Substitutions in a minibinder against a DivIVA domain-containing protein

The target is a DivIVA domain-containing protein from Nonomuraea.

Target sequence: MRSGYDPAEVDALIGRIESTLGRGMPTVEPVTADDVRRATFRAKRGGYVETAVDFALEAFVVALETQAKRPVRLAMAEPTGEMLREEWFETQAARVERVAFRPGRMGTGYNEDEIDAFLDRIVATLRGTTDFPVTAKEVRAAKFSTVLFRSGYLIADVDSFLAGIADVLEQRR

Starting minibinder sequence: SFFKLIFEVVEQILKEFKNSSPRRKKYIAKEFGKELKKILSSNPSDEEFKKKLEEIKKEVEELLKR

All structures and binding effects described here are computed predictions, not measurements.

Q: How does Lys26Ala/Gly33Pro, in the binder's second helix, compare with the starting design?

A: It ranks lower, so the start remains the incumbent, the best design so far. Lys26 rests against target Arg98, while Gly33 grazes target Ala59, Val62 and Ala63. The variant cannot be placed reliably on the target. Alanine may lack the necessary reach, and proline may distort the helix.

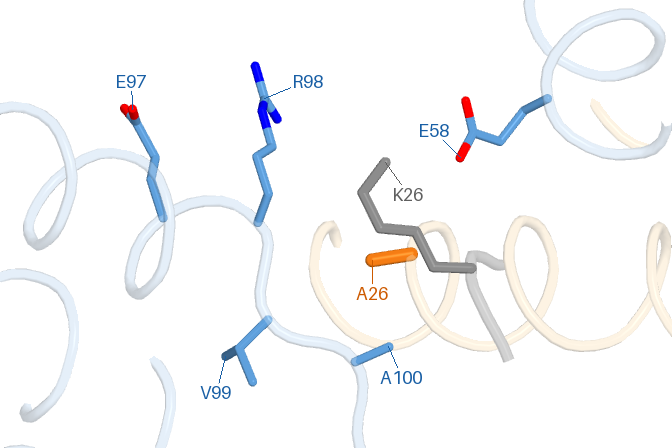
Lys26Ala beside target Glu58, Glu97 and Arg98, with the old side chain gray, the new one orange and target residues blue. These views use one predicted model apiece and draw its polar contacts as dashes; only those that persist from model to model count as bonds in the text.

Q: What does Tyr27Ile/Gly33His do in the same helix?

A: The pair is expected to reduce affinity. Tyr27 lies against target Phe101, Arg102 and Pro103, a surface that isoleucine may cover less well, and histidine could crowd the space beside glycine. With no dependable model of this complex, either could be responsible.

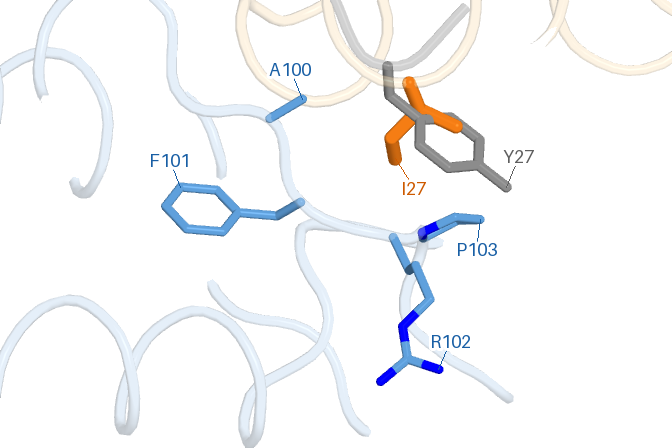
Tyr27Ile, overlaid on the earlier design's pose, with target Phe101, Arg102 and Pro103.

Q: What about Phe17Met/Pro22Lys, in the first and second helices?

A: This variant ranks higher and becomes the incumbent. Met17 keeps phenylalanine's contact with target Phe55. Where Pro22 only brushes target Asp116 and Tyr153, Lys22 forms salt bridges with target Glu97 and Asp120, and its backbone hydrogen-bonds to Asp116. Lysine supplies a positive charge and a backbone NH, both absent from proline, which plausibly suit this acidic patch, although neither substitution is tested alone.

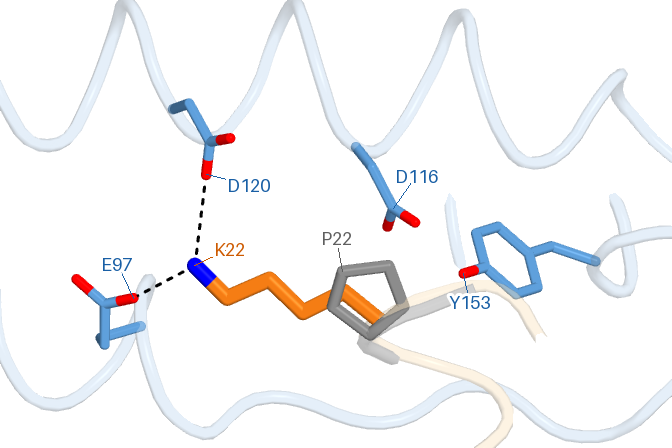
Pro22Lys with target Glu97, Asp116, Asp120 and Tyr153.

Q: How does Ser21Ile, in the loop between those helices, fare?

A: It ranks far lower. Ser21 hydrogen-bonds to target Glu112 and Asp113, whereas the variant has no trustworthy bound arrangement. Replacing a small hydroxyl-bearing side chain with a branched hydrocarbon probably deprives these carboxylates of a partner and may crowd them.

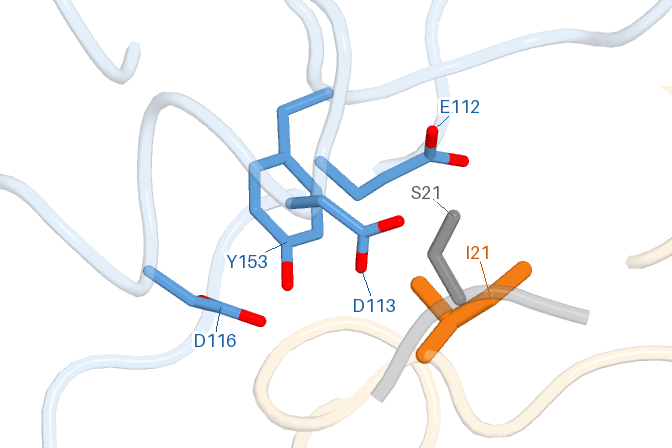
Ser21Ile with target Glu112, Asp113, Asp116 and Tyr153.

Q: What follows from Glu11Met/Arg23Gln, in the first and second helices?

A: Predicted affinity falls sharply. Glu11 only skims target Val49 and Ala52, but binder Arg23 is deeply engaged. It forms salt bridges with target Asp116 and Asp120, hydrogen-bonds to the target's Val96 backbone, and nestles among target Val99, Ala100, Phe101, Leu119 and Tyr153. Shorter, neutral glutamine seems the likelier culprit, though the variant's placement is uncertain.

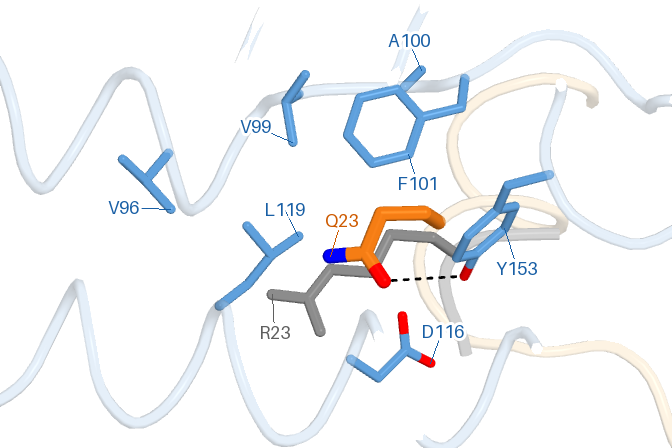
Arg23Gln with target Val96, Val99, Asp116, Leu119 and Tyr153.

Q: Where does Lys22Arg/Lys25Leu, early in the second helix, rank?

A: About level with the incumbent, which stays. Arg22 keeps the links to target Asp116 and Asp120 but loses Glu97, and position 25 hardly meets target Phe55 with either side chain. Elsewhere, binder Arg23 and Arg24 lose salt bridges while Ile13, Ser21 and Lys30 gain contacts, so the changes may cancel.

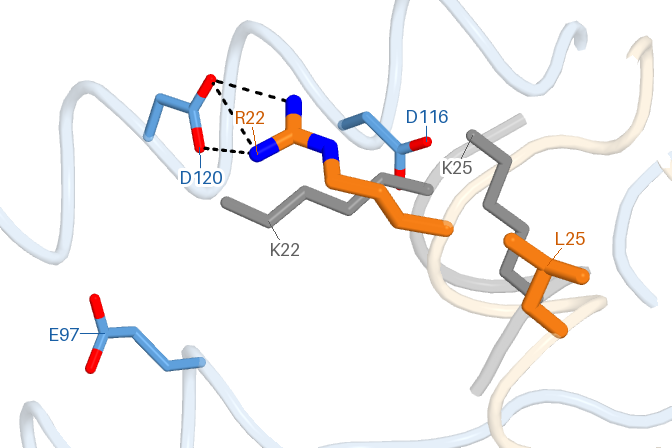
Lys22Arg/Lys25Leu with target Glu97, Asp116 and Asp120.

Q: What is the effect of Ala29Pro, within the second helix?

A: It is expected to reduce affinity greatly. Ala29 sits against target Phe55 and Glu58, and no convincing complex emerges with proline. Unable to donate a helical backbone hydrogen bond, proline probably bends a segment that carries much of the interface.

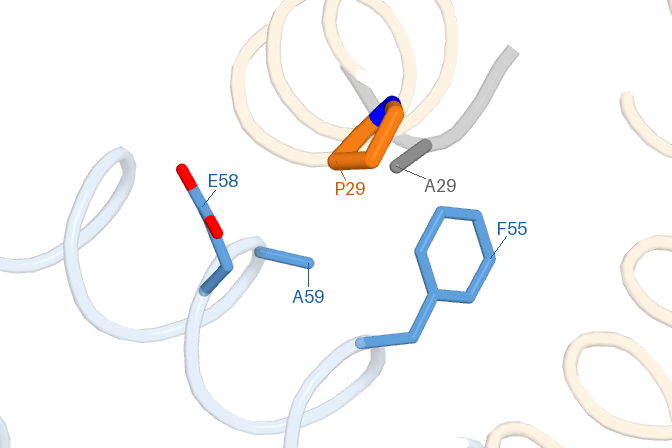
Ala29Pro with target Phe55, Glu58 and Ala59.

Q: And Ser21Lys/Lys22His, where the loop enters the second helix?

A: This pair ranks far below the incumbent. It replaces both the serine bonded to target Glu112 and Asp113 and the lysine paired with target Glu97 and Asp120, and the new contacts cannot be established. Lysine may be too long for position 21 despite its complementary charge, while mostly neutral histidine is a poor salt-bridge partner.

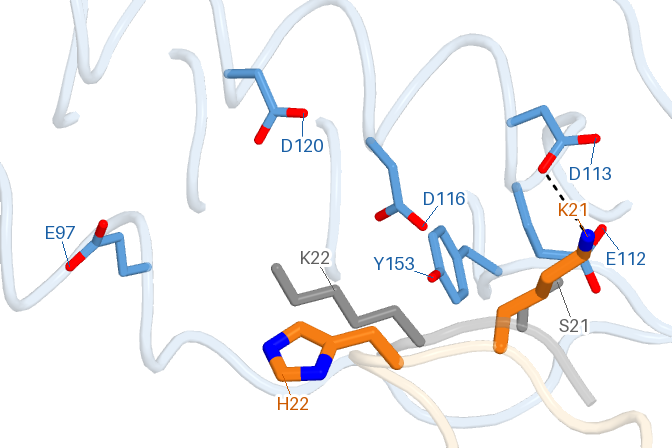
Ser21Lys/Lys22His with target Glu97, Glu112, Asp113 and Asp120.

Q: How does Glu11Asp/Lys22Arg, in the first and second helices, compare?

A: It ranks lower, although both charges are preserved. The shorter Asp11 loses the faint contact with target Val49 and Ala52, and Arg22 again misses target Glu97. Binder Arg23 loses its salt bridge to target Asp120, and Arg24 its hydrogen bonds to target Gly152 and Tyr153. Since Lys22Arg is tolerated alongside Lys25Leu, Asp11 or this particular combination may be responsible.

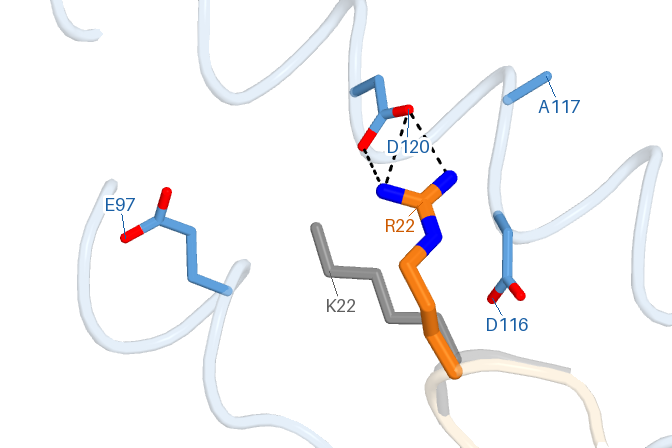
Lys22Arg with target Glu97, Asp116, Ala117 and Asp120.

Q: What happens with Arg23Gln/Arg24Tyr, neighbours in the second helix?

A: A large loss of affinity is predicted. Besides the binder's Arg23, this removes Arg24, which forms a salt bridge with target Glu112 and hydrogen bonds with target Ser151, Gly152 and Tyr153. The variant's binding mode is unresolved, but giving up both positive charges beside an acidic surface is a likely cause.

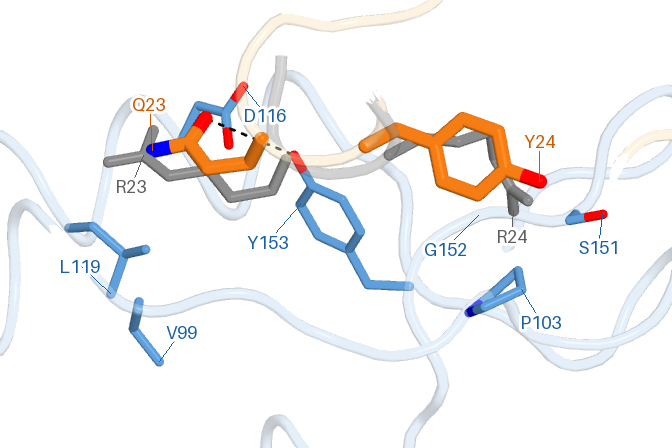
Arg23Gln/Arg24Tyr with target Asp116, Ser151, Gly152 and Tyr153.

Q: What does Ile6Thr/Arg23Pro, in the first and second helices, do?

A: The variant ranks far lower, with no reliable placement. Ile6 has only a glancing contact with target Phe60, so suspicion again falls on binder position 23, where proline offers neither arginine's reach nor its charge. Every variant replacing this arginine falls steeply, though each carries another substitution.

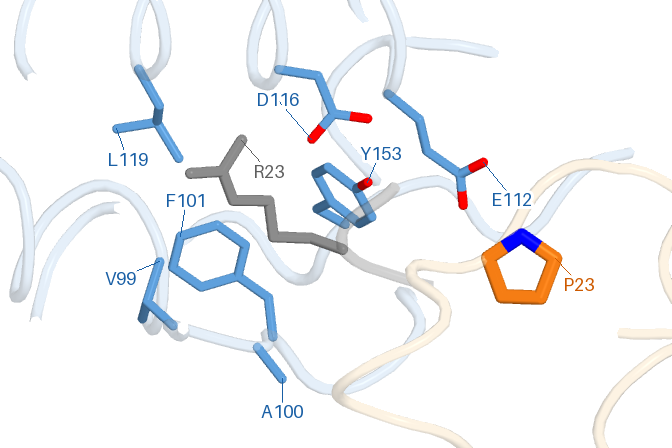
Arg23Pro, overlaid on the earlier design's pose, with target Val99, Asp116, Leu119 and Tyr153.

Q: How does Lys26Arg/Arg66Gln, in the second helix and at the C-terminus, fare?

A: Predicted affinity is essentially unchanged, and the incumbent stays. Arg26 trades lysine's salt bridge with target Glu58 for one with target Glu97, whose backbone it also hydrogen-bonds. Gln66 loses the backbone hydrogen bond that Arg66 makes to target Ser151. These effects may offset each other, or both may be small.

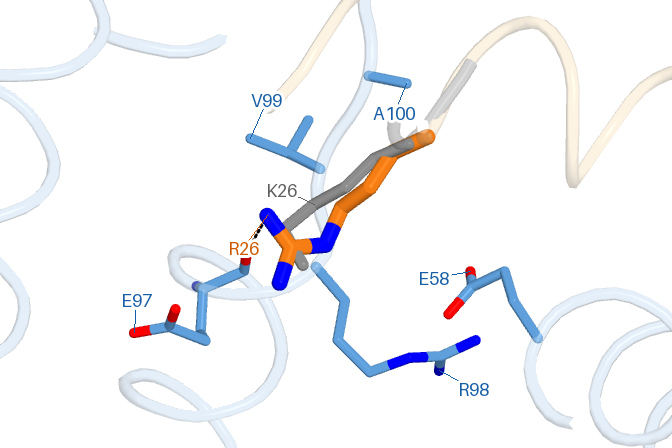
Lys26Arg with target Glu58, Glu97 and Arg98.

Q: What about Ser21His, in the loop?

A: It ranks lower. His21 still hydrogen-bonds to target Asp113 and leans on target Glu112 and Tyr153, but serine's hydrogen bond to Glu112 is gone. Binder Lys22 and Arg24 also lose their salt bridges to target Glu97 and Glu112, respectively, suggesting that the ring fits only by disturbing its neighbours.

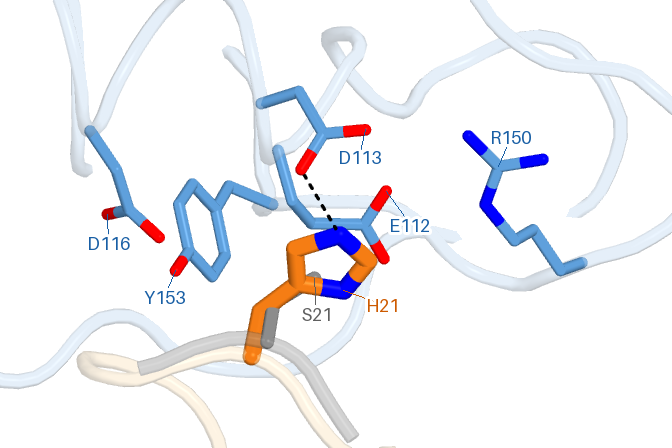
Ser21His with target Glu112, Asp113 and Tyr153.

Q: Where does Glu11Ala/Ser21Phe, in the first helix and the loop, rank?

A: Far below the incumbent, and its bound structure is uncertain. Glu11 is peripheral, whereas Ser21 bonds to target Glu112 and Asp113. A bulky, nonpolar ring beside those acids is the more plausible cause, in keeping with the other replacements of this serine.

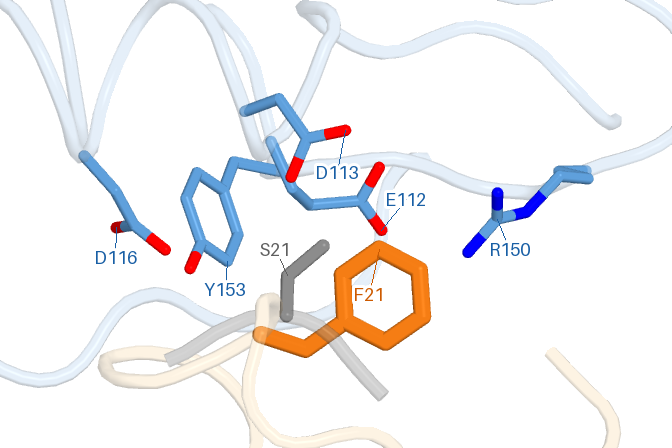
Ser21Phe with target Glu112, Asp113 and Tyr153.

Q: What comes of Lys22Thr/Tyr27Phe, both in the second helix?

A: Affinity is expected to drop steeply. Threonine cannot reproduce lysine's salt bridges to target Glu97 and Asp120. Phenylalanine retains the ring that meets target Phe101, Arg102 and Pro103, lacking only the hydroxyl. The lost charge may matter more, but there is no credible model of the complex to support that.

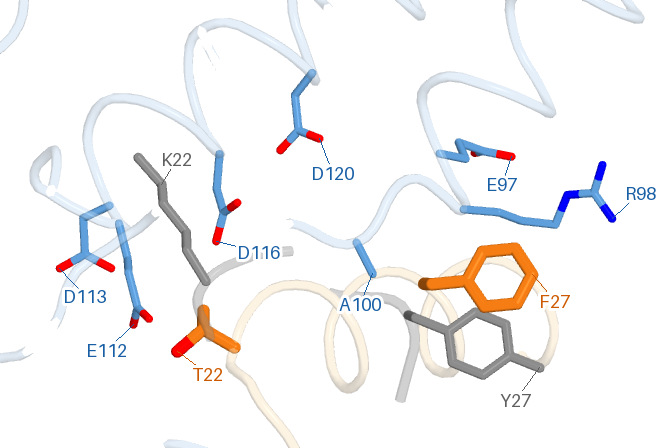
Lys22Thr/Tyr27Phe with target Glu97, Ala100, Asp116 and Asp120.

Q: And Arg24Thr/Tyr27Thr, in the same helix?

A: This variant ranks far lower, and its contacts are left undetermined. Threonine is probably too short to replace either Arg24 at target Glu112 and Ser151 or Tyr27 at target Arg102 and Pro103. Its branching near the backbone may also weaken the helix.

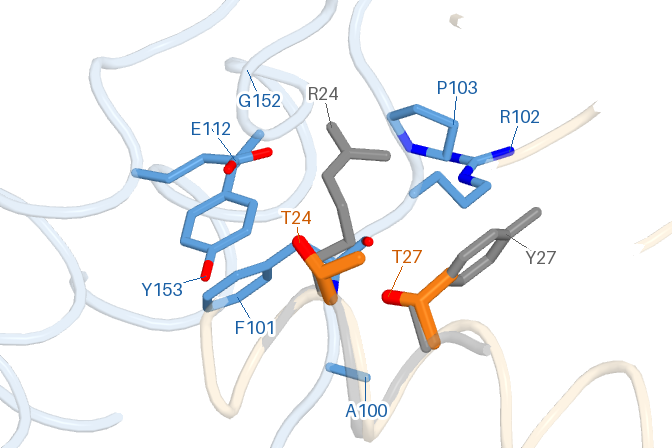
Arg24Thr/Tyr27Thr, overlaid on the earlier design's pose, with target Arg102, Pro103, Glu112 and Tyr153.

Q: What is the effect of Phe7Tyr/Lys26Arg, in the first and second helices?

A: The pair is expected to enhance affinity, and both substitutions join the incumbent. Tyr7 stays against target Tyr48 and Ala52, gives up Val53, and adds a hydrogen bond to the target's Val49 backbone. Arg26 bonds to the target's Glu97 backbone while losing the Glu58 salt bridge. Because Lys26Arg/Arg66Gln makes little difference, the new hydroxyl is the likelier contributor, though it is not tested alone.

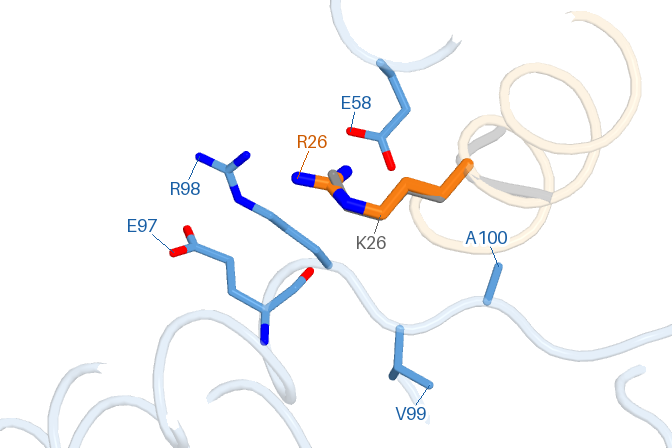
Lys26Arg with target Glu58, Glu97, Arg98 and Val99.

Q: How does Phe3Leu, near the start of the first helix, compare?

A: It ranks far lower. Phe3 nestles against target Val10, Ile14 and Tyr48, while Leu3 is modelled against target Glu18 and Phe60 instead. Hydrophobic character alone seems insufficient: the original patch probably needs the size and flat face of the aromatic ring.

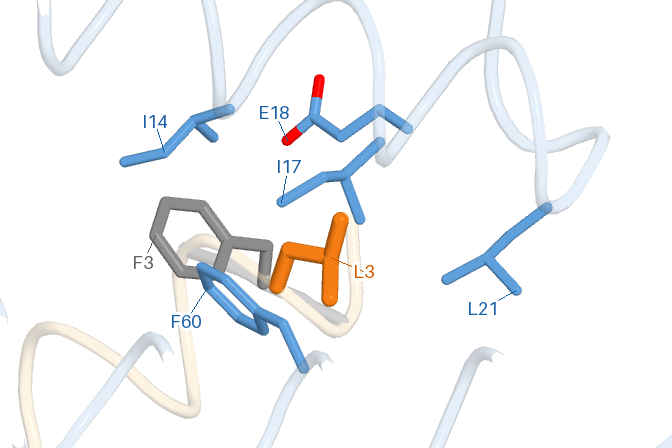
Phe3Leu, with the old binder overlaid on the new pose, beside target Ile14, Glu18 and Phe60.

Q: What does Leu40Tyr, late in the second helix, do?

A: It ranks far higher and becomes the incumbent. Leu40 scarcely reaches target Leu21 and Phe60. Tyr40 presses against both, as well as target Glu18 and Arg23, and hydrogen-bonds to Glu18. Binder Lys37 also gains contact with target Gln67. The ring appears to fill an underused hydrophobic space while presenting its hydroxyl to a polar rim.

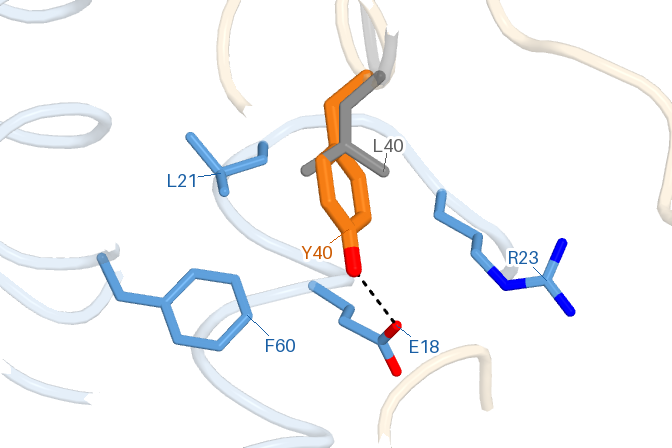
Leu40Tyr with target Glu18, Leu21, Arg23 and Phe60.

The best design overall carries Phe7Tyr/Phe17Met/Pro22Lys/Lys26Arg/Leu40Tyr. It ranks far higher than the start, and its interface is predicted with confidence.

Final sequence: SFFKLIYEVVEQILKEMKNSSKRRKRYIAKEFGKELKKIYSSNPSDEEFKKKLEEIKKEVEELLKR

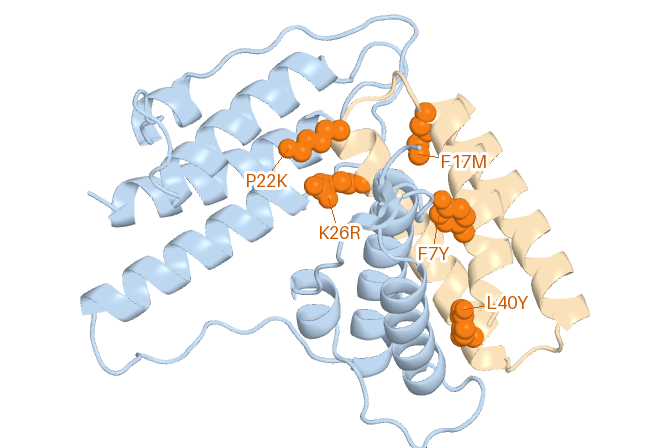
The final complex, with the target pale blue, the binder pale orange and side chains that differ from the start as orange spheres.

Q: What does this target want from a binder?

A: At the acidic patch formed by target Glu97, Glu112, Asp113, Asp116 and Asp120, the predictions favor a small hydrogen-bonding serine at binder position 21, followed by long, positive side chains: Lys22, Arg23 and Arg24. Positions 22 and 26 appear to accept lysine or arginine, depending on the accompanying substitutions.

Elsewhere they favor aromatic binder residues: Phe3 against target Val10, Ile14 and Tyr48, Tyr27 against target Arg102 and Pro103, and tyrosines at positions 7 and 40, where ring packing comes with a hydrogen bond. Tyr40 gives the clearest gain from a single substitution. Binder Val10, Ile13, Leu14, Ile28, Ala29 and Phe32 form a hydrophobic surface around target Phe55, though most of these are untested.

The predictions argue against enlarging Ser21, trading Phe3 for leucine or putting proline inside the second helix. On the less direct evidence of paired substitutions, they also disfavor replacing Tyr27 or Gly33 and removing positive charge from binder positions 22 to 24 or 26.